Mutating a nanobody against a DUF7455 domain-containing protein

The target is a DUF7455 domain-containing protein from the Terrabacteria group: MSMTTTHSPSETATAPELSSLDRCDSCGAQAYVRVRLQSGELFFCGHHASEVKLALAETAMEWLDETDRLIADESI

The starting nanobody, numbered sequentially along its chain, is: QVQLQESGGGLVQAGGSLRLSCAASGNISSLLDMGWYRQAPGKEREFVAAITIFGRTNYADSVKGRFTISRDNAKNTVYLQMNSLKPEDTAVYYCASTVYGYWGQGTQVTVSS

All structures and mutation effects described here come from computer prediction, not measurement.

1. What does Asn58Phe do in the binder's CDR2? It gives a poorer predicted binder than the starting sequence, which remains the working design. Asn58 hydrogen-bonds to the backbone of Ser39 in a target loop. Phenylalanine has no polar group to do this and rests against target Gly40 instead, apparently a poor exchange.

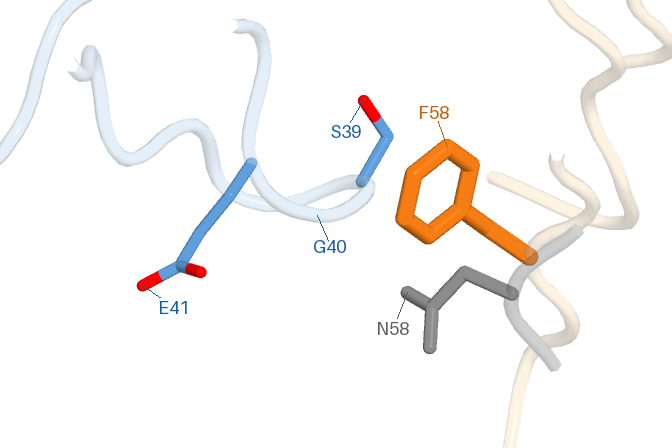
Asn58Phe near target Ser39, Gly40 and Glu41, with the old side chain gray, the new one orange and target residues blue. The close-ups each come from a single predicted structure, whose polar contacts are dashed; a bond that most other predictions lack is treated as absent in the text.

2. How does Asp33Arg/Phe54Asn/Val99Arg, spanning all three CDRs, fare? It is predicted to diminish binding sharply, and the variant cannot be placed reliably. Previously, Asp33 grazed target Ser39 and Leu42, Phe54 lay along the target's Asp25 to Gly28 loop, and Val99 touched Val52 and Leu56 on a target helix. Arginine seems ill suited to those nonpolar helix residues, but no single mutation can be blamed.

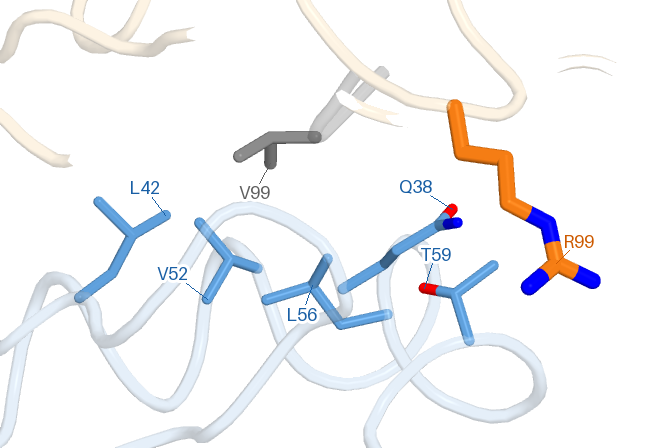
Val99Arg, laid onto the earlier design's pose, near target Leu42, Val52 and Leu56.

3. What follows from Tyr100Leu in CDR3? The modelled interaction gets weaker. Tyr100 lies against Ala55 on the target helix, whereas leucine finds no lasting partner. Leucine is hydrophobic too, so the ring's reach or flat shape may be what matters.

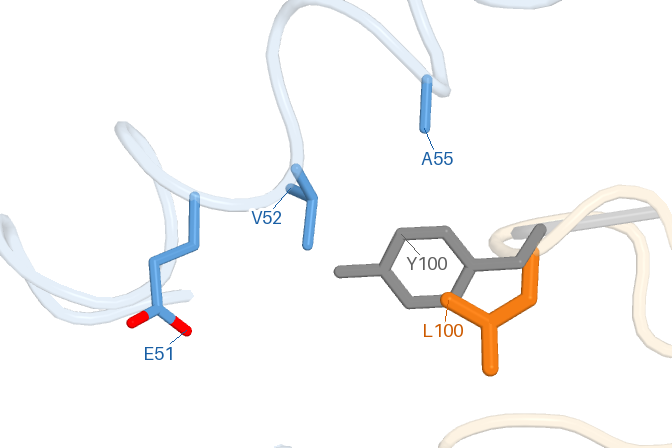
Tyr100Leu beside target Glu51, Val52 and Ala55.

4. What about Leu32Gln/Thr52Asp/Phe54Gly, in CDR1 and CDR2? This is expected to hurt badly, and no dependable complex emerges. Leu32 had touched target Ser26 and Phe44, while Thr52 and Phe54 both met target Asp25. The set makes one side chain polar, puts a negative charge near another and removes a ring; any of these could contribute.

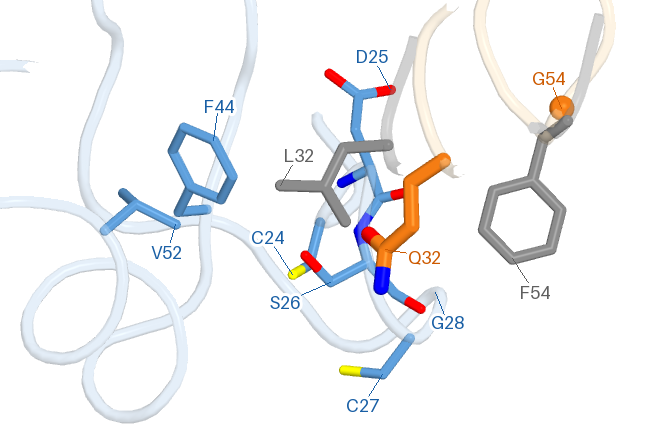
Phe54Gly and Leu32Gln, laid onto the earlier design's pose, near target Asp25, Ser26 and Phe44.

5. How does Asn58Arg compare with the still unchanged working design? It is a better predicted binder and is carried forward. Arginine keeps the hydrogen bond to the backbone of target Ser39, and binder Asp33 now settles against target Leu42. A longer, flexible donor may let the surfaces fit more closely, although these contacts only partly explain the gain.

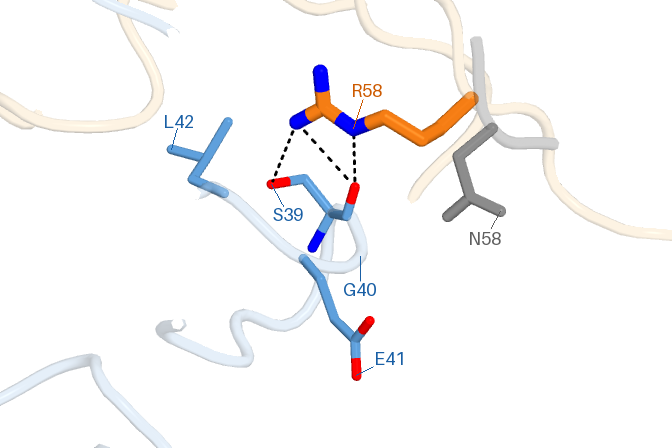
Asn58Arg beside target Ser39, Gly40, Glu41 and Leu42.

6. What happens when Leu32Thr/Phe54Gln/Val99Ile is added? Binding is predicted to get a boost, so this becomes the working design. Position 32 shifts from target Phe44 to Ser26. Gln54 gives up the ring's contact with target Cys27, but stays against Asp25 and hydrogen-bonds to the Ser26 backbone. Ile99, one carbon larger than valine, keeps target Val52 and Leu56 and also reaches Leu42 and Phe44 on the target's strand. Both polar pairing and fuller hydrophobic packing could help, but the credit cannot be divided.

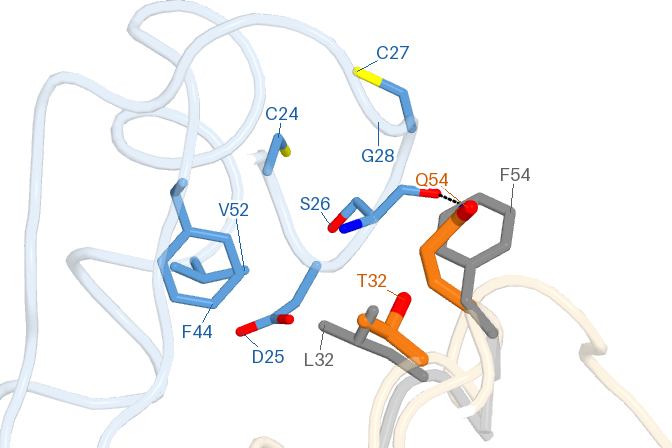
Phe54Gln and Leu32Thr near target Asp25, Ser26, Cys27 and Phe44.

7. What is the effect of Arg56Pro in CDR2? It is predicted to be strongly deleterious. Arg56 forms a salt bridge with target Asp25, hydrogen-bonds to the backbone of target Glu41 and lies against target Phe43. Proline, uncharged and unable to donate a hydrogen bond, only brushes Asp25. Losing all three interactions probably explains the drop.

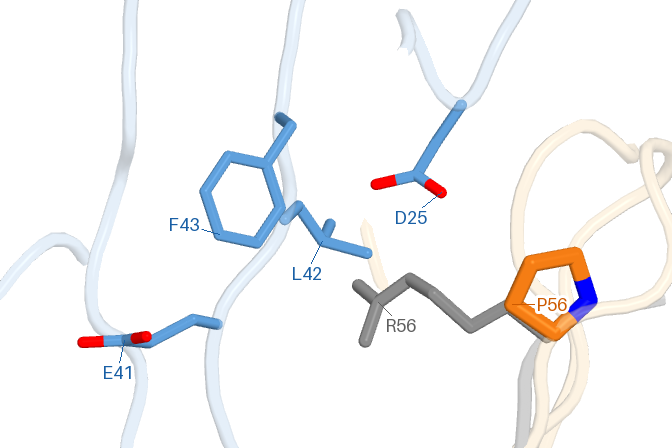
Arg56Pro near target Asp25, Glu41 and Phe43.

8. How does Thr32Tyr/Asp33Arg/Ile99Thr perform? It is a much poorer predicted binder, with no trustworthy placement. In the working design, Thr32 meets target Ser26, Asp33 meets target Leu42, and Ile99 fills a hydrophobic patch between the target's strand and helix. Added bulk, a reversed charge and a smaller, more polar residue in that patch are all possible causes.

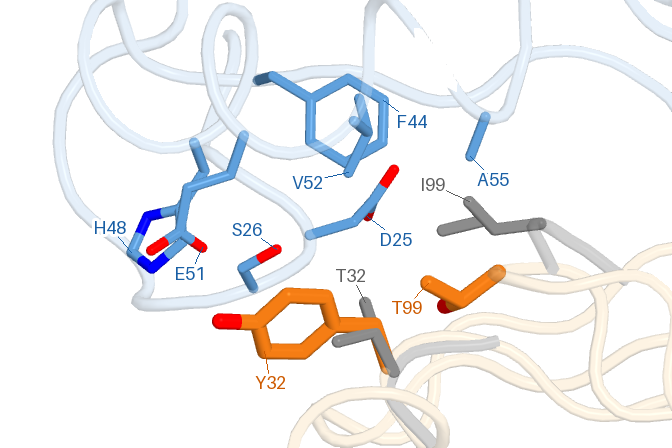
Ile99Thr and Thr32Tyr, laid onto the earlier design's pose, near target Ser26, Phe44 and Val52.

9. What comes of Thr32Tyr/Gln54Phe/Arg58Asn? The modelled interaction gets much weaker. Tyr32 keeps target Ser26 and adds Phe44 and Val52, but Phe54 loses the hydrogen bond to the target's Ser26 backbone. Arg58 in the working design bonds to both the backbone and side chain of target Ser39; Asn58 still touches that residue but keeps only the backbone bond. The extra packing evidently does not rescue the combination.

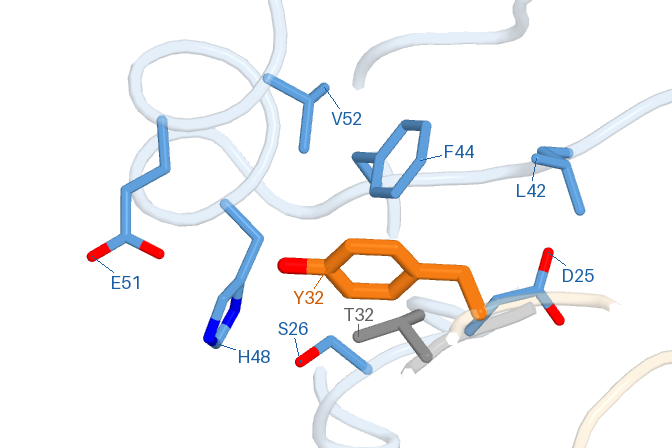
Thr32Tyr near target Ser26, Phe44 and Val52.

10. And Arg58Asn by itself? It is expected to hurt greatly. The hydrogen bond to the side chain of target Ser39 again disappears while the backbone bond stays, and binder Thr32 picks up a contact with target Asp25. Arginine's reach and multiple donor groups seem important here. This mutation alone could account for the previous trial's result, so that trial says little about Tyr32 or Phe54.

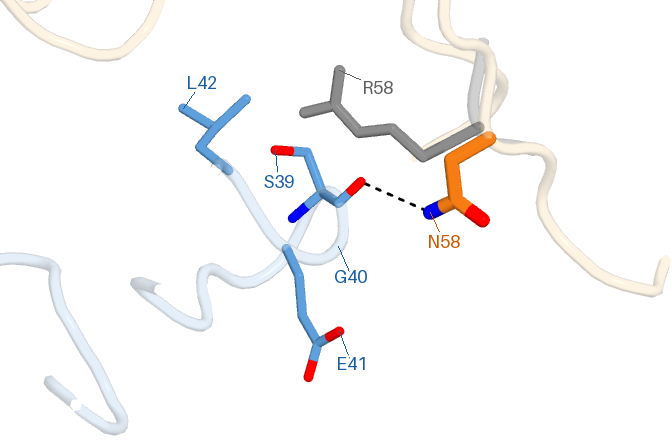
Arg58Asn beside target Ser39, Gly40, Glu41 and Leu42.

11. What does Thr52Gly/Arg56Lys/Arg58Tyr do to CDR2? It is predicted to diminish binding severely, and the binding mode becomes uncertain. The set removes the threonine that meets target Asp25 and replaces both arginines, which bond to target Asp25, Glu41 and Ser39. Several anchors change at once, so their shares are unknown.

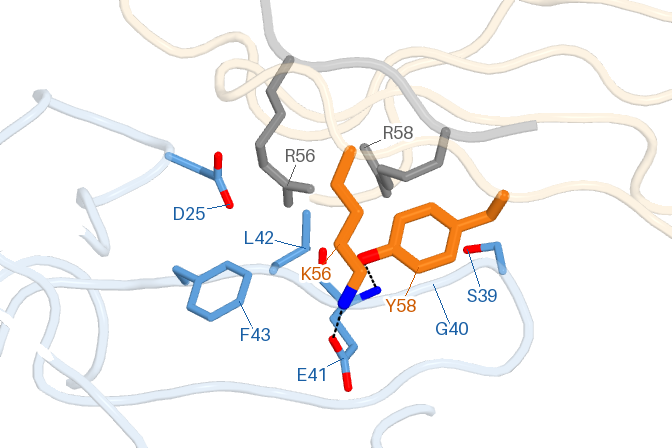
Arg58Tyr and Arg56Lys near target Asp25, Ser39, Glu41 and Phe43.

12. How does Thr32Val in CDR1 turn out? It is predicted to be neutral, and the working design keeps threonine. The two similarly shaped side chains both rest against target Ser26, which suggests that the threonine hydroxyl is dispensable.

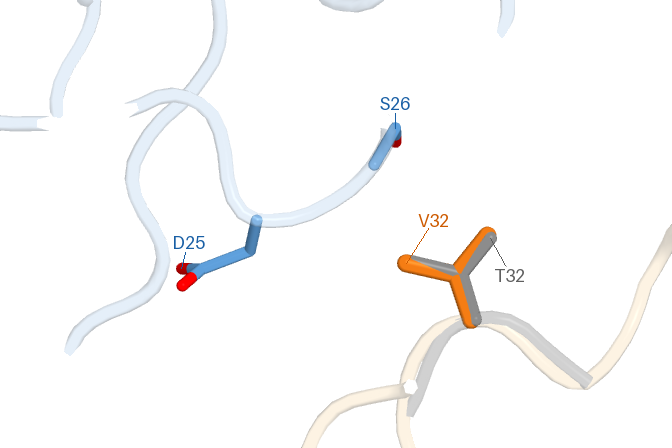
Thr32Val beside target Asp25 and Ser26.

13. What happens with Thr52Asp alone? The variant is a far poorer predicted binder and has no reliable docked position. Thr52 sits against target Asp25, so an aspartate would probably bring two negative charges together, close to the salt bridge made by binder Arg56. This mutation may also have been enough to cause the loss in trial 4.

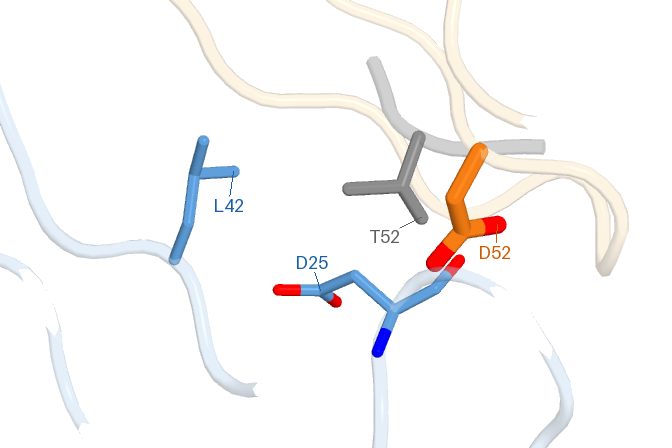
Thr52Asp near target Asp25 and Leu42.

14. What does Ile99Glu do in CDR3? It is predicted to be highly deleterious, leaving the complex ill defined. Ile99 nestles among target Leu42, Phe44, Val52 and Leu56. A carboxylate there would have to shed water without finding a polar partner, which is the likely cost.

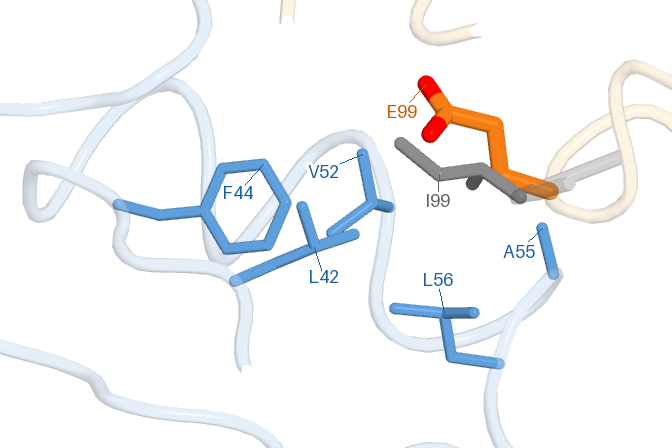
Ile99Glu, laid onto the earlier design's pose, among target Leu42, Phe44, Val52 and Leu56.

15. How does Thr52Ser/Ile53Val/Arg56Ser fare? The modelled interaction weakens drastically, and no convincing arrangement is found. All three CDR2 side chains shrink: Thr52 had touched target Asp25, Ile53 had touched target Ser26, and Arg56 had linked that loop to the target's strand. Losing the salt bridge is a plausible cause, though it is not isolated here.

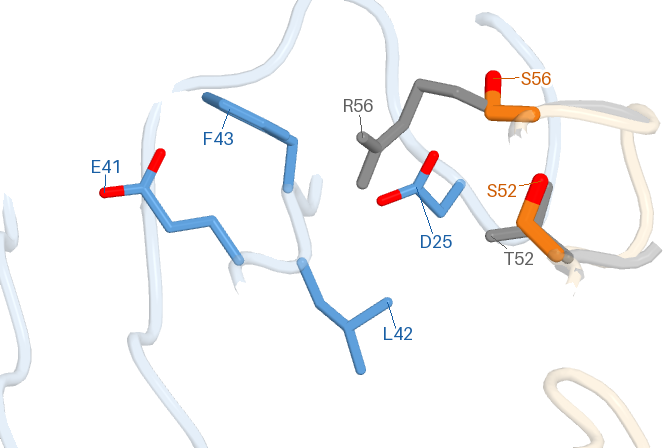
Arg56Ser and Thr52Ser, laid onto the earlier design's pose, near target Asp25, Glu41 and Phe43.

16. What is the result of Ile53Asn in CDR2? It is expected to hurt. Asparagine keeps isoleucine's contact with target Ser26 and adds a hydrogen bond to its backbone, while binder Thr32 gains a bond to the same serine. These contacts do not explain the decline; extra hydrogen bonds need not improve a prediction.

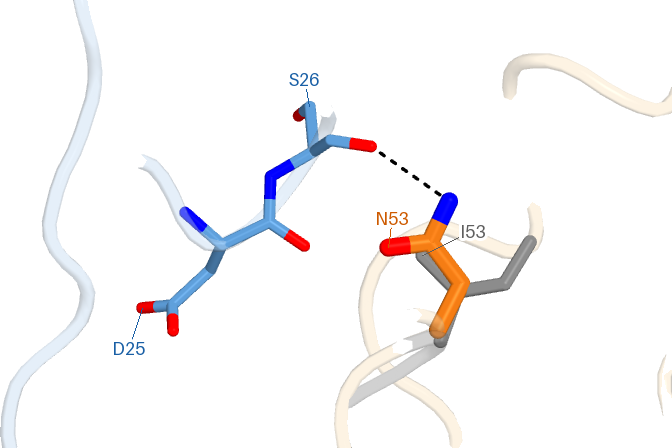
Ile53Asn beside target Asp25 and Ser26.

17. What about Tyr100Val in CDR3? It makes a poorer predicted binder. Valine only skims target Ala55 and Thr59, where tyrosine sat firmly on Ala55, and binder Ile99 loses touch with target Phe44. As with leucine, a smaller aliphatic side chain seems unable to replace the ring.

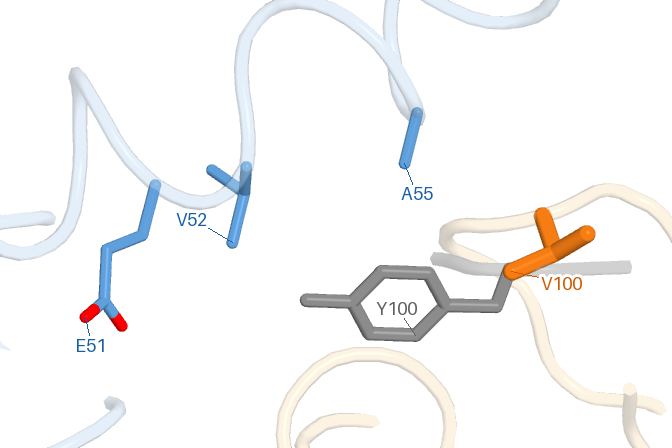
Tyr100Val near target Glu51, Val52 and Ala55.

18. How does Arg56Lys do on its own? It is predicted to diminish binding, though less than proline did. Lysine preserves the salt bridge with target Asp25 and the hydrogen bond to the target's Glu41 backbone, but loses the contact with target Phe43. Positive charge thus seems to do only part of the job, with arginine's flat guanidinium group better suited to an aromatic neighbor.

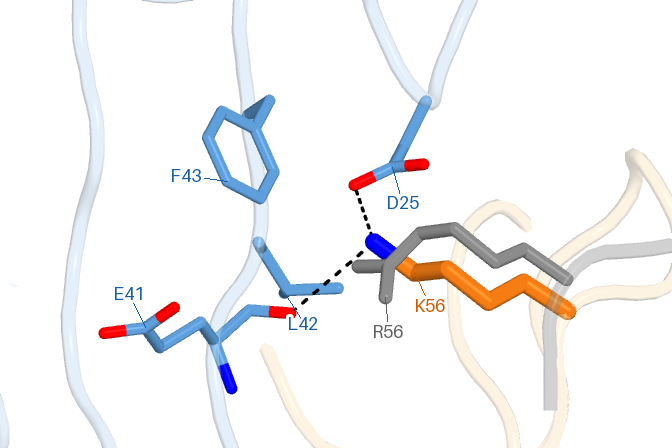
Arg56Lys near target Asp25, Glu41 and Phe43.

The best design overall is the working design from trial 6, carrying Leu32Thr/Phe54Gln/Asn58Arg/Val99Ile. It is a much better predicted binder than the start, although its modelled interface is only moderately certain.

Its sequence is: QVQLQESGGGLVQAGGSLRLSCAASGNISSLTDMGWYRQAPGKEREFVAAITIQGRTRYADSVKGRFTISRDNAKNTVYLQMNSLKPEDTAVYYCASTIYGYWGQGTQVTVSS

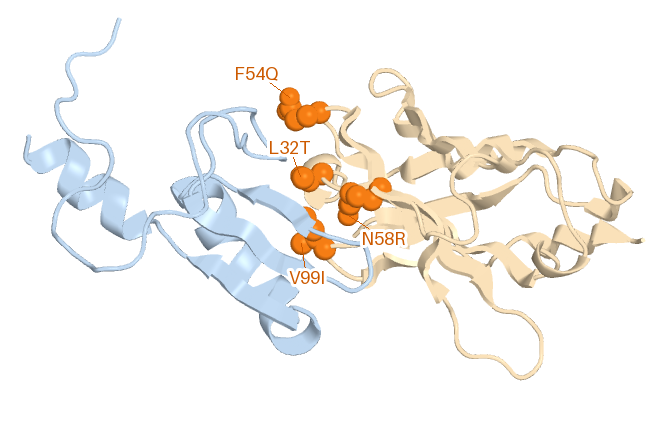
The whole final complex, with the target pale blue, the binder pale orange and side chains that differ from the start as orange spheres.

Against this target, the predictions favor two arginines in the binder's CDR2. Arg56 pairs with target Asp25 while engaging the Glu41 backbone and Phe43, and Arg58 hydrogen-bonds to target Ser39. In CDR3 they favor a hydrophobic residue such as isoleucine at 99, filling the patch of target Leu42, Phe44, Val52 and Leu56, and tyrosine at 100, against target Ala55.

Along the target's Asp25 and Ser26 loop, the favored binder has uncharged threonine at 52, isoleucine at 53 and either threonine or valine at 32. Glutamine at 54 fits there too, though its benefit was never isolated. The predictions argue against negative charge at binder positions 52 and 99, asparagine at 53, smaller aliphatic residues at 100, and replacing either arginine, even with lysine at 56.